Side-chain preferences of a minibinder on a Bacillaceae Rieske domain

The surface that the binder covers on this Rieske domain-containing protein from Bacillaceae is made of strands and neighbouring loops. The strands present aliphatic and aromatic side chains interspersed with charges, while the loops are rich in histidine, phenylalanine and basic residues. All structures and outcomes described here are computed, and none has been checked by experiment.

The target sequence is: MGLDIKVCNFDELIEKEPYTVALEGIEVGIIKWQGELFAYENNCAHIGGPVCLGGVFNKVSLVLNEDKTVEKECVSEDELRLVCPWHGFEYDLKTGESVFSKRFKLRKFNSFTKCNEVFIEM

The starting binder, of 68 residues, is: QLSIETKRKLPRQFRVFASMVLGDNEDNEDEFMKLFNKYVEFVDIMDEEGPGLSDEELIKKMKEYLAQ

The predicted pose of the binder on its target:
Amino acid sequence: MGLDIKVCNFDELIEKEPYTVALEGIEVGIIKWQGELFAYENNCAHIGGPVCLGGVFNKVSLVLNEDKTVEKECVSEDELRLVCPWHGFEYDLKTGESVFSKRFKLRKFNSFTKCNEVFIEM
Amino acid sequence: QLSIETKRKLPRQFRVFASMVLGDNEDNEDEFMKLFNKYVEFVDIMDEEGPGLSDEELIKKMKEYLAQ
Repeated sequence: MGLDIKVCNFDELIEKEPYTVALEGIEVGIIKWQGELFAYENNCAHIGGPVCLGGVFNKVSLVLNEDKTVEKECVSEDELRLVCPWHGFEYDLKTGESVFSKRFKLRKFNSFTKCNEVFIEM
Repeated sequence: QLSIETKRKLPRQFRVFASMVLGDNEDNEDEFMKLFNKYVEFVDIMDEEGPGLSDEELIKKMKEYLAQ
């Protein structure tokens, strides 16, 4: 069994804005979105960039014409991506799995809120 | 070194280019990663050579690099 470590208050988290904290020799980023928490090691599985410093963005899908030009962009309100600032390697926010290649996955931590306090299970 | 703002914009343009070039193969991880690896090389080169270029110039150079 791991230990539950308090890292911040829930009200201090800003939607889609990663909060980083040093825990037991590693840096962990915590993201709040629609009241849910997602916690990942700040270490991109691609080549080690600080993935949690890049940003959280809604998924954008392209609708192409028959001639392969872009007709329009569709922005998903329910799918978010964590994007590494080095080369833009992308991860699904909910799972930490890369959307580019399934062999790349972020180290995910369980997190939860209890009485307005945010905890990470180590 | 390219700015943080520029590095946030380029991945989007890469994805547009990748969709156009790969078509149905965009879902093939190996094919996508081959193209993405060339993009990584391009970004590393532009961190050294690219400061001072406009976004439009960088996107044009990216497309040229990826097409070779």

The binder meets the target through its first two helices. The first reaches target L62, E73, G88, E90 and F100, and the second lies along target H46, H87, F89, F100 and S101. Each mutant is made from the incumbent, the best design so far, and is compared with it.

The substitution M33L alters a methionine of the second helix that rests against target F89 and S101. The prediction is a worse binder. The pose shifts, the leucine meets target F104 instead, and binder E29 gains a salt bridge to target R103. A shorter, branched side chain may be unable to fit where the flexible methionine does, and the methionine stays.

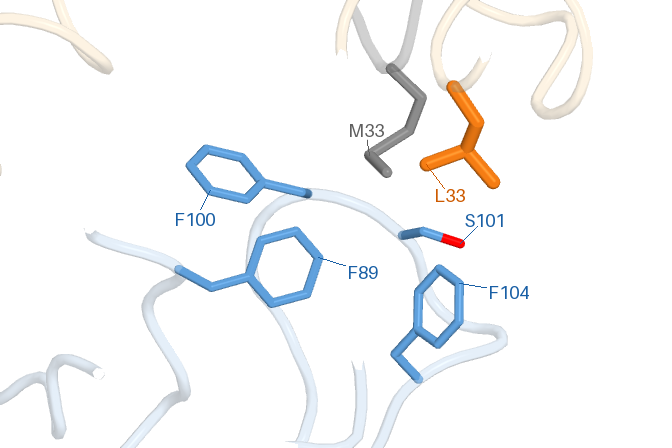
M33L with target F89, F100, S101 and F104, showing the old side chain in gray, the new one in orange and the target's residues in blue. In every panel, a dashed line is a polar contact in that particular model; the text goes by what most predictions agree on, which may be fewer bonds.

E48K reverses a charge on the second helix, where the glutamate has no lasting contact with the target. In this mutant, the binder's modelled hold is essentially unchanged. The lysine finds no partner either, which probably explains why the charge matters so little. It is not retained.

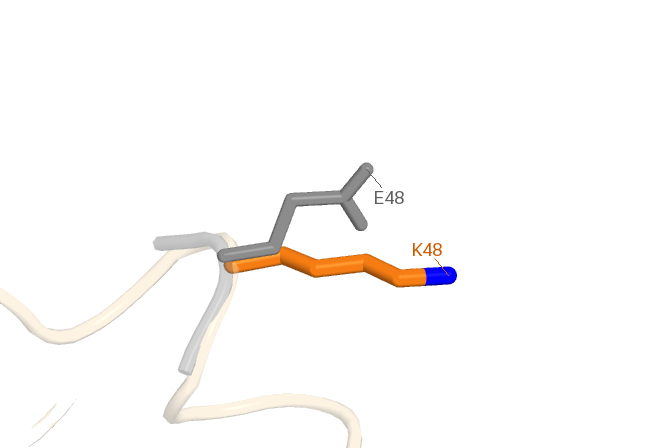
The site of E48K, with no target residue near enough to be drawn.

E56K makes the same reversal on the third helix, at another glutamate without a steady partner. This mutant is predicted to bind on par with the incumbent. The lysine likewise stays out of the interface, and the starting design remains in place.

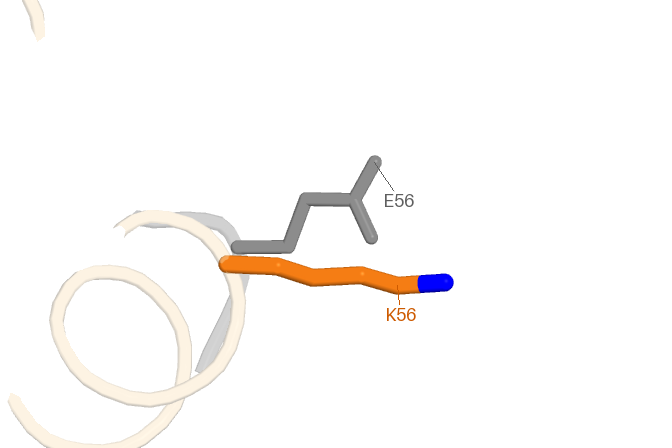
The site of E56K, with no target residue within drawing range.

S19A removes a hydroxyl from the first helix, where the serine only grazes target L62 and L64. The predicted interface is about as good as the incumbent's. Alanine brushes the same leucines just as lightly, so the hydroxyl appears to contribute little. The serine is kept.

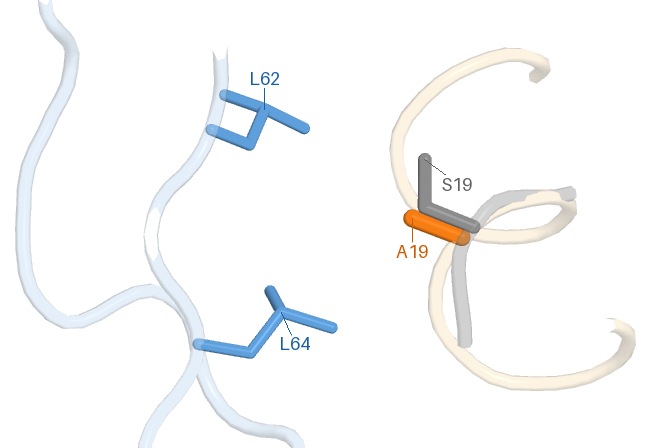
S19A beside target L62 and L64.

R12E replaces an arginine of the first helix that forms a salt bridge with target E73. Predicted binding moves downward. The glutamate lies against target V60 and the bridge is gone, as is the contact of binder F36 with target H87. Binder I4, R8 and D30 pick up target P85, F57 and R103, respectively, but these gains apparently cannot offset the loss of a complementary charge. The mutant is set aside.

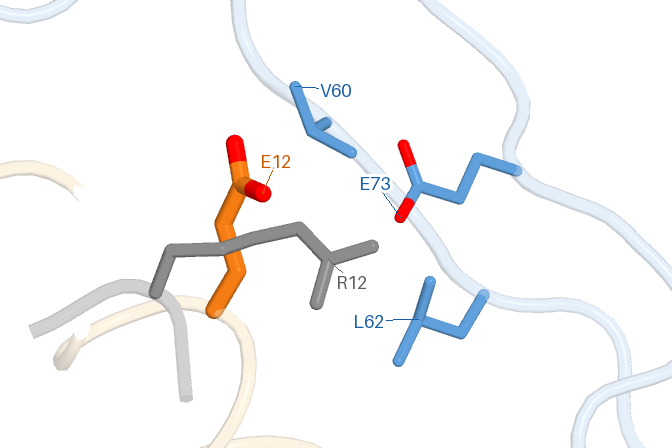
R12E with target V60, L62 and E73.

The next mutant combines E5R and F36M. Binder E5, on the first helix, has no steady contact, whereas F36, on the second, sits among target H46, H87, F89 and F100. The pair yields a far worse predicted binder. No reliable pose emerges, so there are no new contacts to interpret. Losing a central aromatic ring could unsettle this particular design, but neither substitution can be singled out, and the pair is discarded.

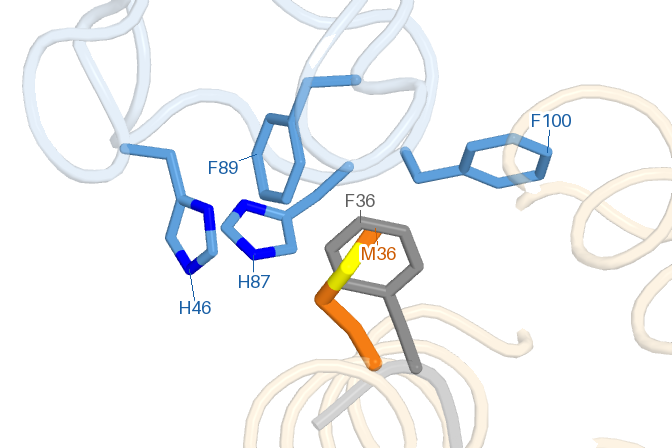
F36M with target H46, H87, F89 and F100.

E5R is then paired with P11F, which joins the same uncontacted position to a proline of the first helix that touches target G88. In this mutant, the modelled hold on the target is stronger. The pose shifts, with R5 lying against target F57 and F11 against target F89 and F100. Binder I4 now reaches target G54, F57 and P85, while binder V16, E29 and M33 lose their packing against target L62, S101 and F89, respectively. Phenylalanine offers a broad face to the target's rings, and removing proline may regularize the helix, although the credit cannot be divided between the substitutions. Both enter the new incumbent.

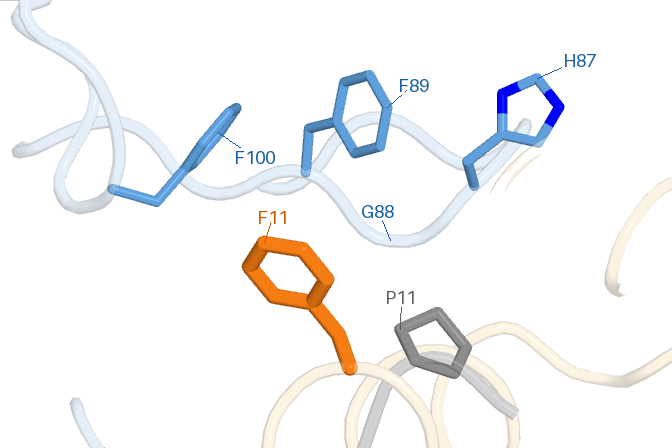
P11F with target H87, G88, F89 and F100.

R12F returns to the binder arginine that bridges to target E73 and, in the present pose, also leans on target V60 and L62. This mutant is expected to bind more weakly than the incumbent. The ring keeps only the contact with L62, although binder F36 gains target F104. Both replacements tried here forfeit the salt bridge, suggesting that the site favors arginine's combination of a long nonpolar stem and a positive tip. R12 stays.

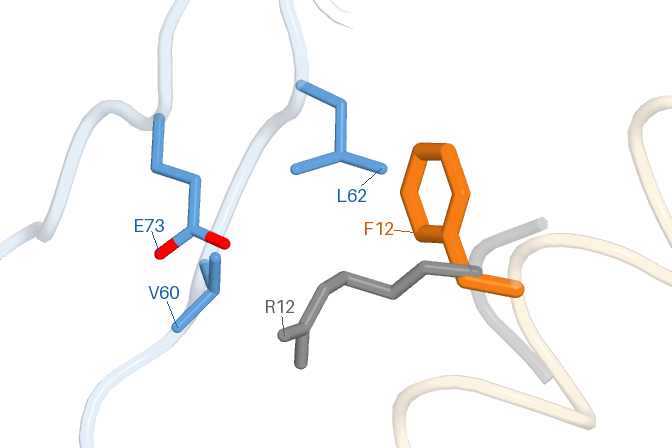
R12F with target V60, L62 and E73.

R8N shortens another arginine of the first helix, one that lies across target F57 and V83, hydrogen-bonds to the backbone of target N58 and pairs with target E90. The predicted interface is far poorer than the incumbent's. Asparagine makes no steady contact, the pose shifts, and binder I4 loses target G54, F57 and P85. Binder E29 and M33 gain contacts with target S101, K102 and F89, without rescuing the design. A short, neutral side chain presumably lacks both the reach and the charge to anchor this helix, and the arginine is kept.

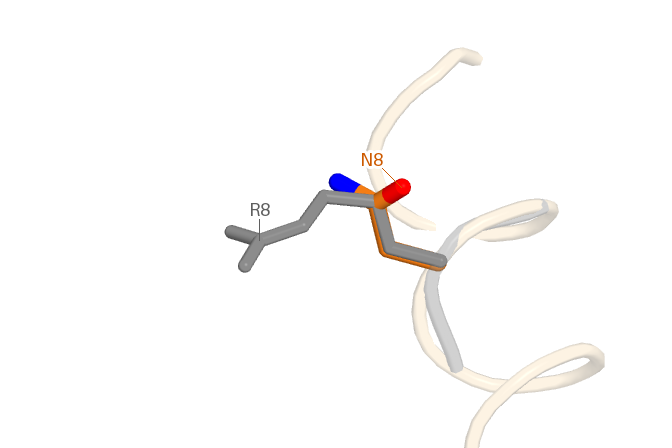
R8N with the old binder laid onto the new pose and no target residue near enough to be drawn.

Y39V and D44P arrive together on the second helix. The tyrosine hydrogen-bonds to the backbone of target H87 and rests on target F89, while the aspartate also hydrogen-bonds to H87. The direction of predicted binding is downward. Valine has no steady contact and proline merely skims H87. Binder F36 loses target H46, though binder R8 gains packing against target E90. The lost hydrogen bonds, or a helix disturbed by proline, could be responsible, and the two substitutions cannot be separated. Neither is adopted.

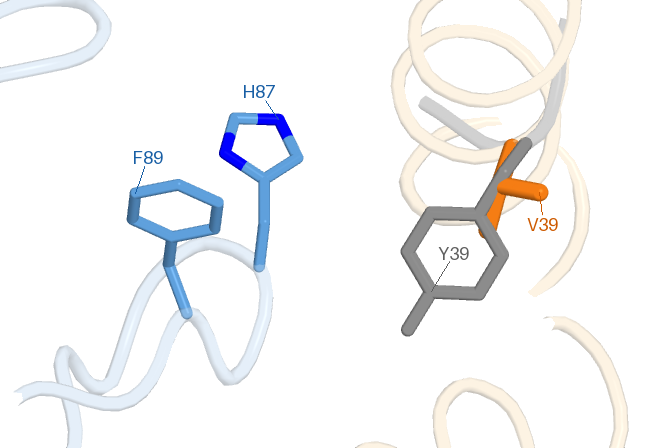
Y39V with target H87 and F89.

E29K alters a glutamate of the second helix that now packs against target R103 and forms a salt bridge with it. The prediction is little change in binding. The lysine places a positive charge close to that arginine, so the contacts do not explain the tolerance, although flexible side chains at an exposed edge might accommodate each other. The glutamate remains.

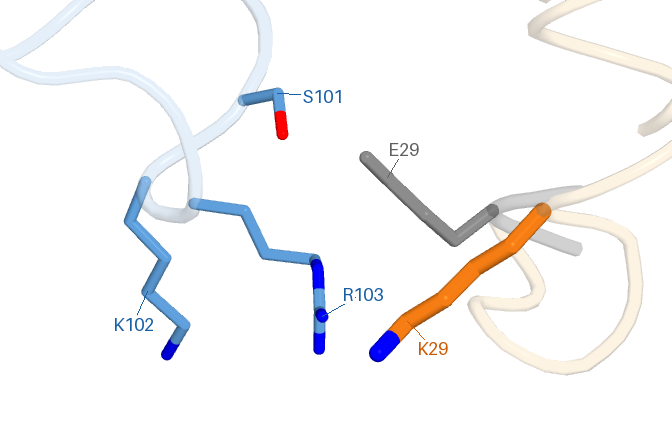
E29K with target S101, K102 and R103.

F36M is now made alone, in the incumbent carrying R5 and F11, where the ring touches target H46, F89 and F100. The binder's computed hold is stronger. Methionine preserves those contacts, binder F11 gains target G88 and binder R15 gains target V99, while binder V40 loses target H46. A flexible side chain may fit better once F11 occupies the same aromatic patch. The earlier mutant with E5R and F36M differs from this one only in having proline at binder position 11, so the phenylalanine there appears decisive in this background. F36M is carried forward.

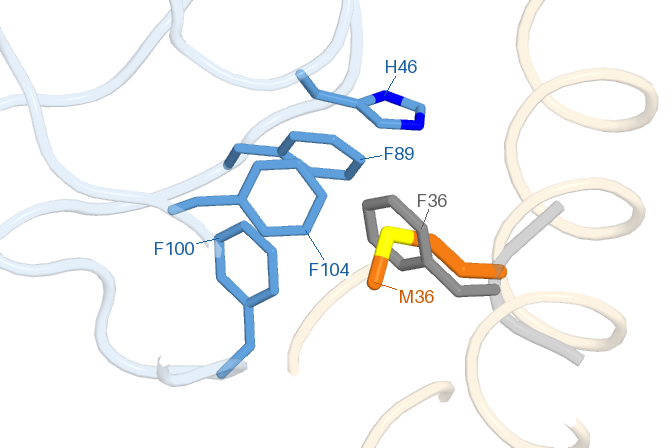
F36M with target H46, F89, F100 and F104.

K7Q replaces a lysine of the first helix that hydrogen-bonds to the backbone of target P85 and W86 and lies against target W86 and H87. The mutant is predicted to bind more weakly than the incumbent. Glutamine keeps those hydrogen bonds and adds another to the backbone of target G88, but no longer packs against W86. Binder Q1 and V40 gain target P85 and H46, whereas binder F11 and R15 lose target G88 and V99. Lysine's longer stem and positive charge may be worth more beside the tryptophan than extra hydrogen bonding, and K7 stays.

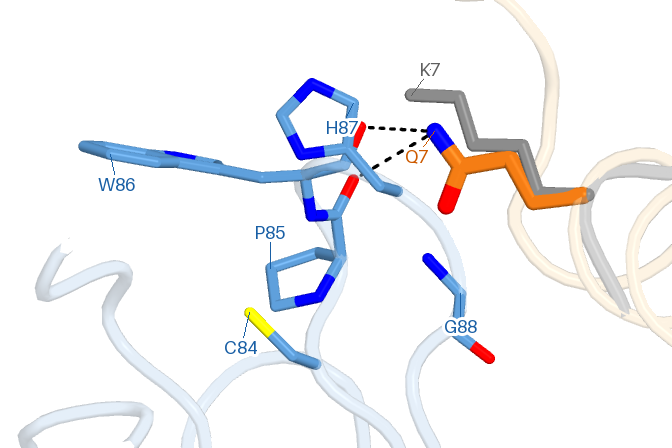
K7Q with target C84, P85, W86, H87 and G88.

D47L changes an aspartate of the second helix that only just reaches target W86. The modelled interface is roughly equal to the incumbent's. Leucine makes no steady contact, and binder K7 loses its packing against target H87. The position seems too peripheral for a hydrophobic side chain to help, and the substitution is left behind.

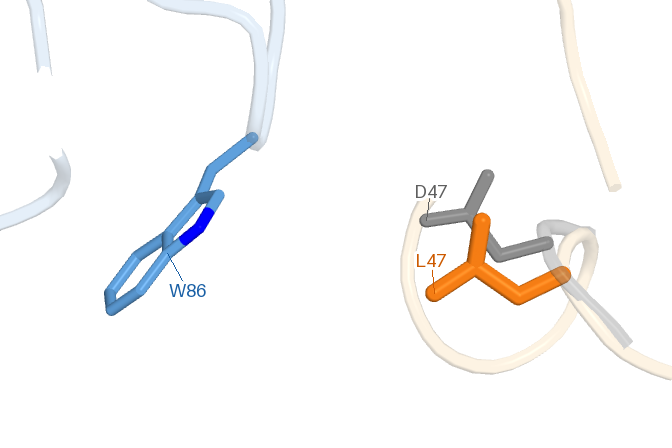
D47L beside target W86.

F32K replaces a phenylalanine of the second helix that rests on target F100. Predicted binding moves upward. The lysine still lies against F100 and also hydrogen-bonds to its backbone. Binder F14 and R15 gain packing against that same residue and binder F11 reaches target E90, while binder I4 loses target G54 and R15 loses a hydrogen bond to the backbone of target V99. Lysine plausibly preserves the nonpolar contact with its stem, adds a polar one with its tip and leaves room for its neighbours. This mutant becomes the incumbent.

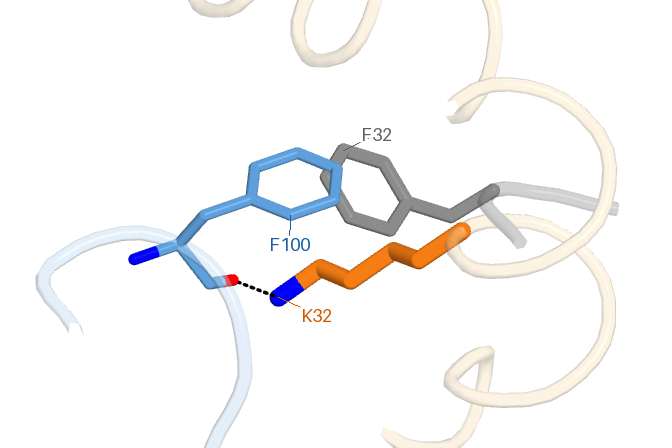
F32K beside target F100.

D24E and V43I are combined next. The aspartate sits in a binder loop with no steady target contact, and the valine, on the second helix, touches target H87. The pair brings no appreciable change in predicted binding. Glutamate remains unengaged, isoleucine keeps the contact with H87, and binder I4 regains target G54. Both substitutions are conservative and seem to add little, so neither is retained.

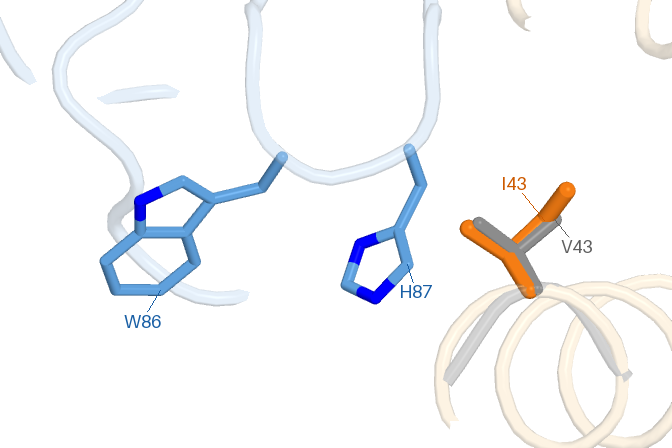
V43I with target W86 and H87.

V43I is also paired with K63P, joining the valine that touches target H87 to a lysine of the third helix with no steady contact. The expected hold on the target is about the same. Isoleucine again meets H87, and the proline stays clear of the interface. The extra carbon at position 43 seems tolerated without being useful, and the incumbent stands.

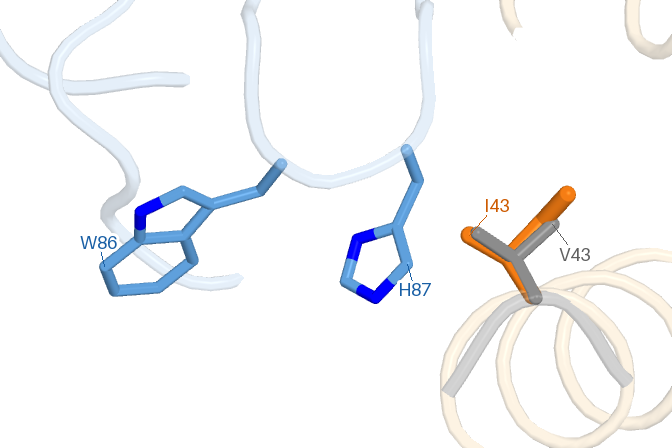
V43I, from the mutant that also carries K63P, with target W86 and H87.

The best design overall carries E5R, P11F, F32K and F36M. It is predicted to bind far better than the starting design, and its interface is modelled with confidence. Its sequence is: QLSIRTKRKLFRQFRVFASMVLGDNEDNEDEKMKLMNKYVEFVDIMDEEGPGLSDEELIKKMKEYLAQ

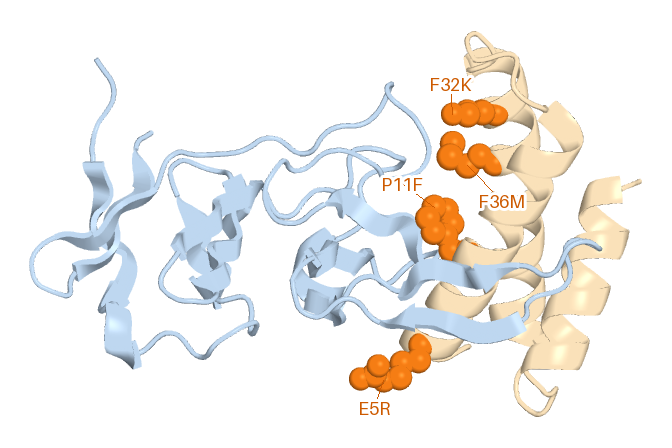
The whole final complex, with the target in pale blue, the binder in pale orange and the side chains that differ from the start as orange spheres.

The predictions favor a binder whose first helix presents long, positive side chains at positions 7, 8 and 12. Lysine at 7 suits the backbone and rings of the target loop from P85 to H87. Arginine at 8 spans target F57 and V83 while engaging N58 and E90, and arginine at 12 crosses target V60 and L62 to meet E73. Beside them, phenylalanine at binder position 11 covers target G88, F89 and E90. The accompanying R5 has no steady contact in the final model, and its own contribution is unresolved.

On the second helix, the predictions favor flexible side chains around the target's aromatic patch: lysine at 32 against target F100, methionine at 33 near target R103 and F104, and, provided binder F11 is present, methionine at 36 among target H46, F89, F100 and F104. Binder Y39 and D44 are best kept as hydrogen-bonding partners for target H87. The changes to avoid are removing the positive charge at binder positions 7, 8 or 12, placing leucine at 33, and combining valine at 39 with proline at 44. The substitutions tried at binder positions 19, 24, 29, 43, 47, 48, 56 and 63 make little difference to predicted binding.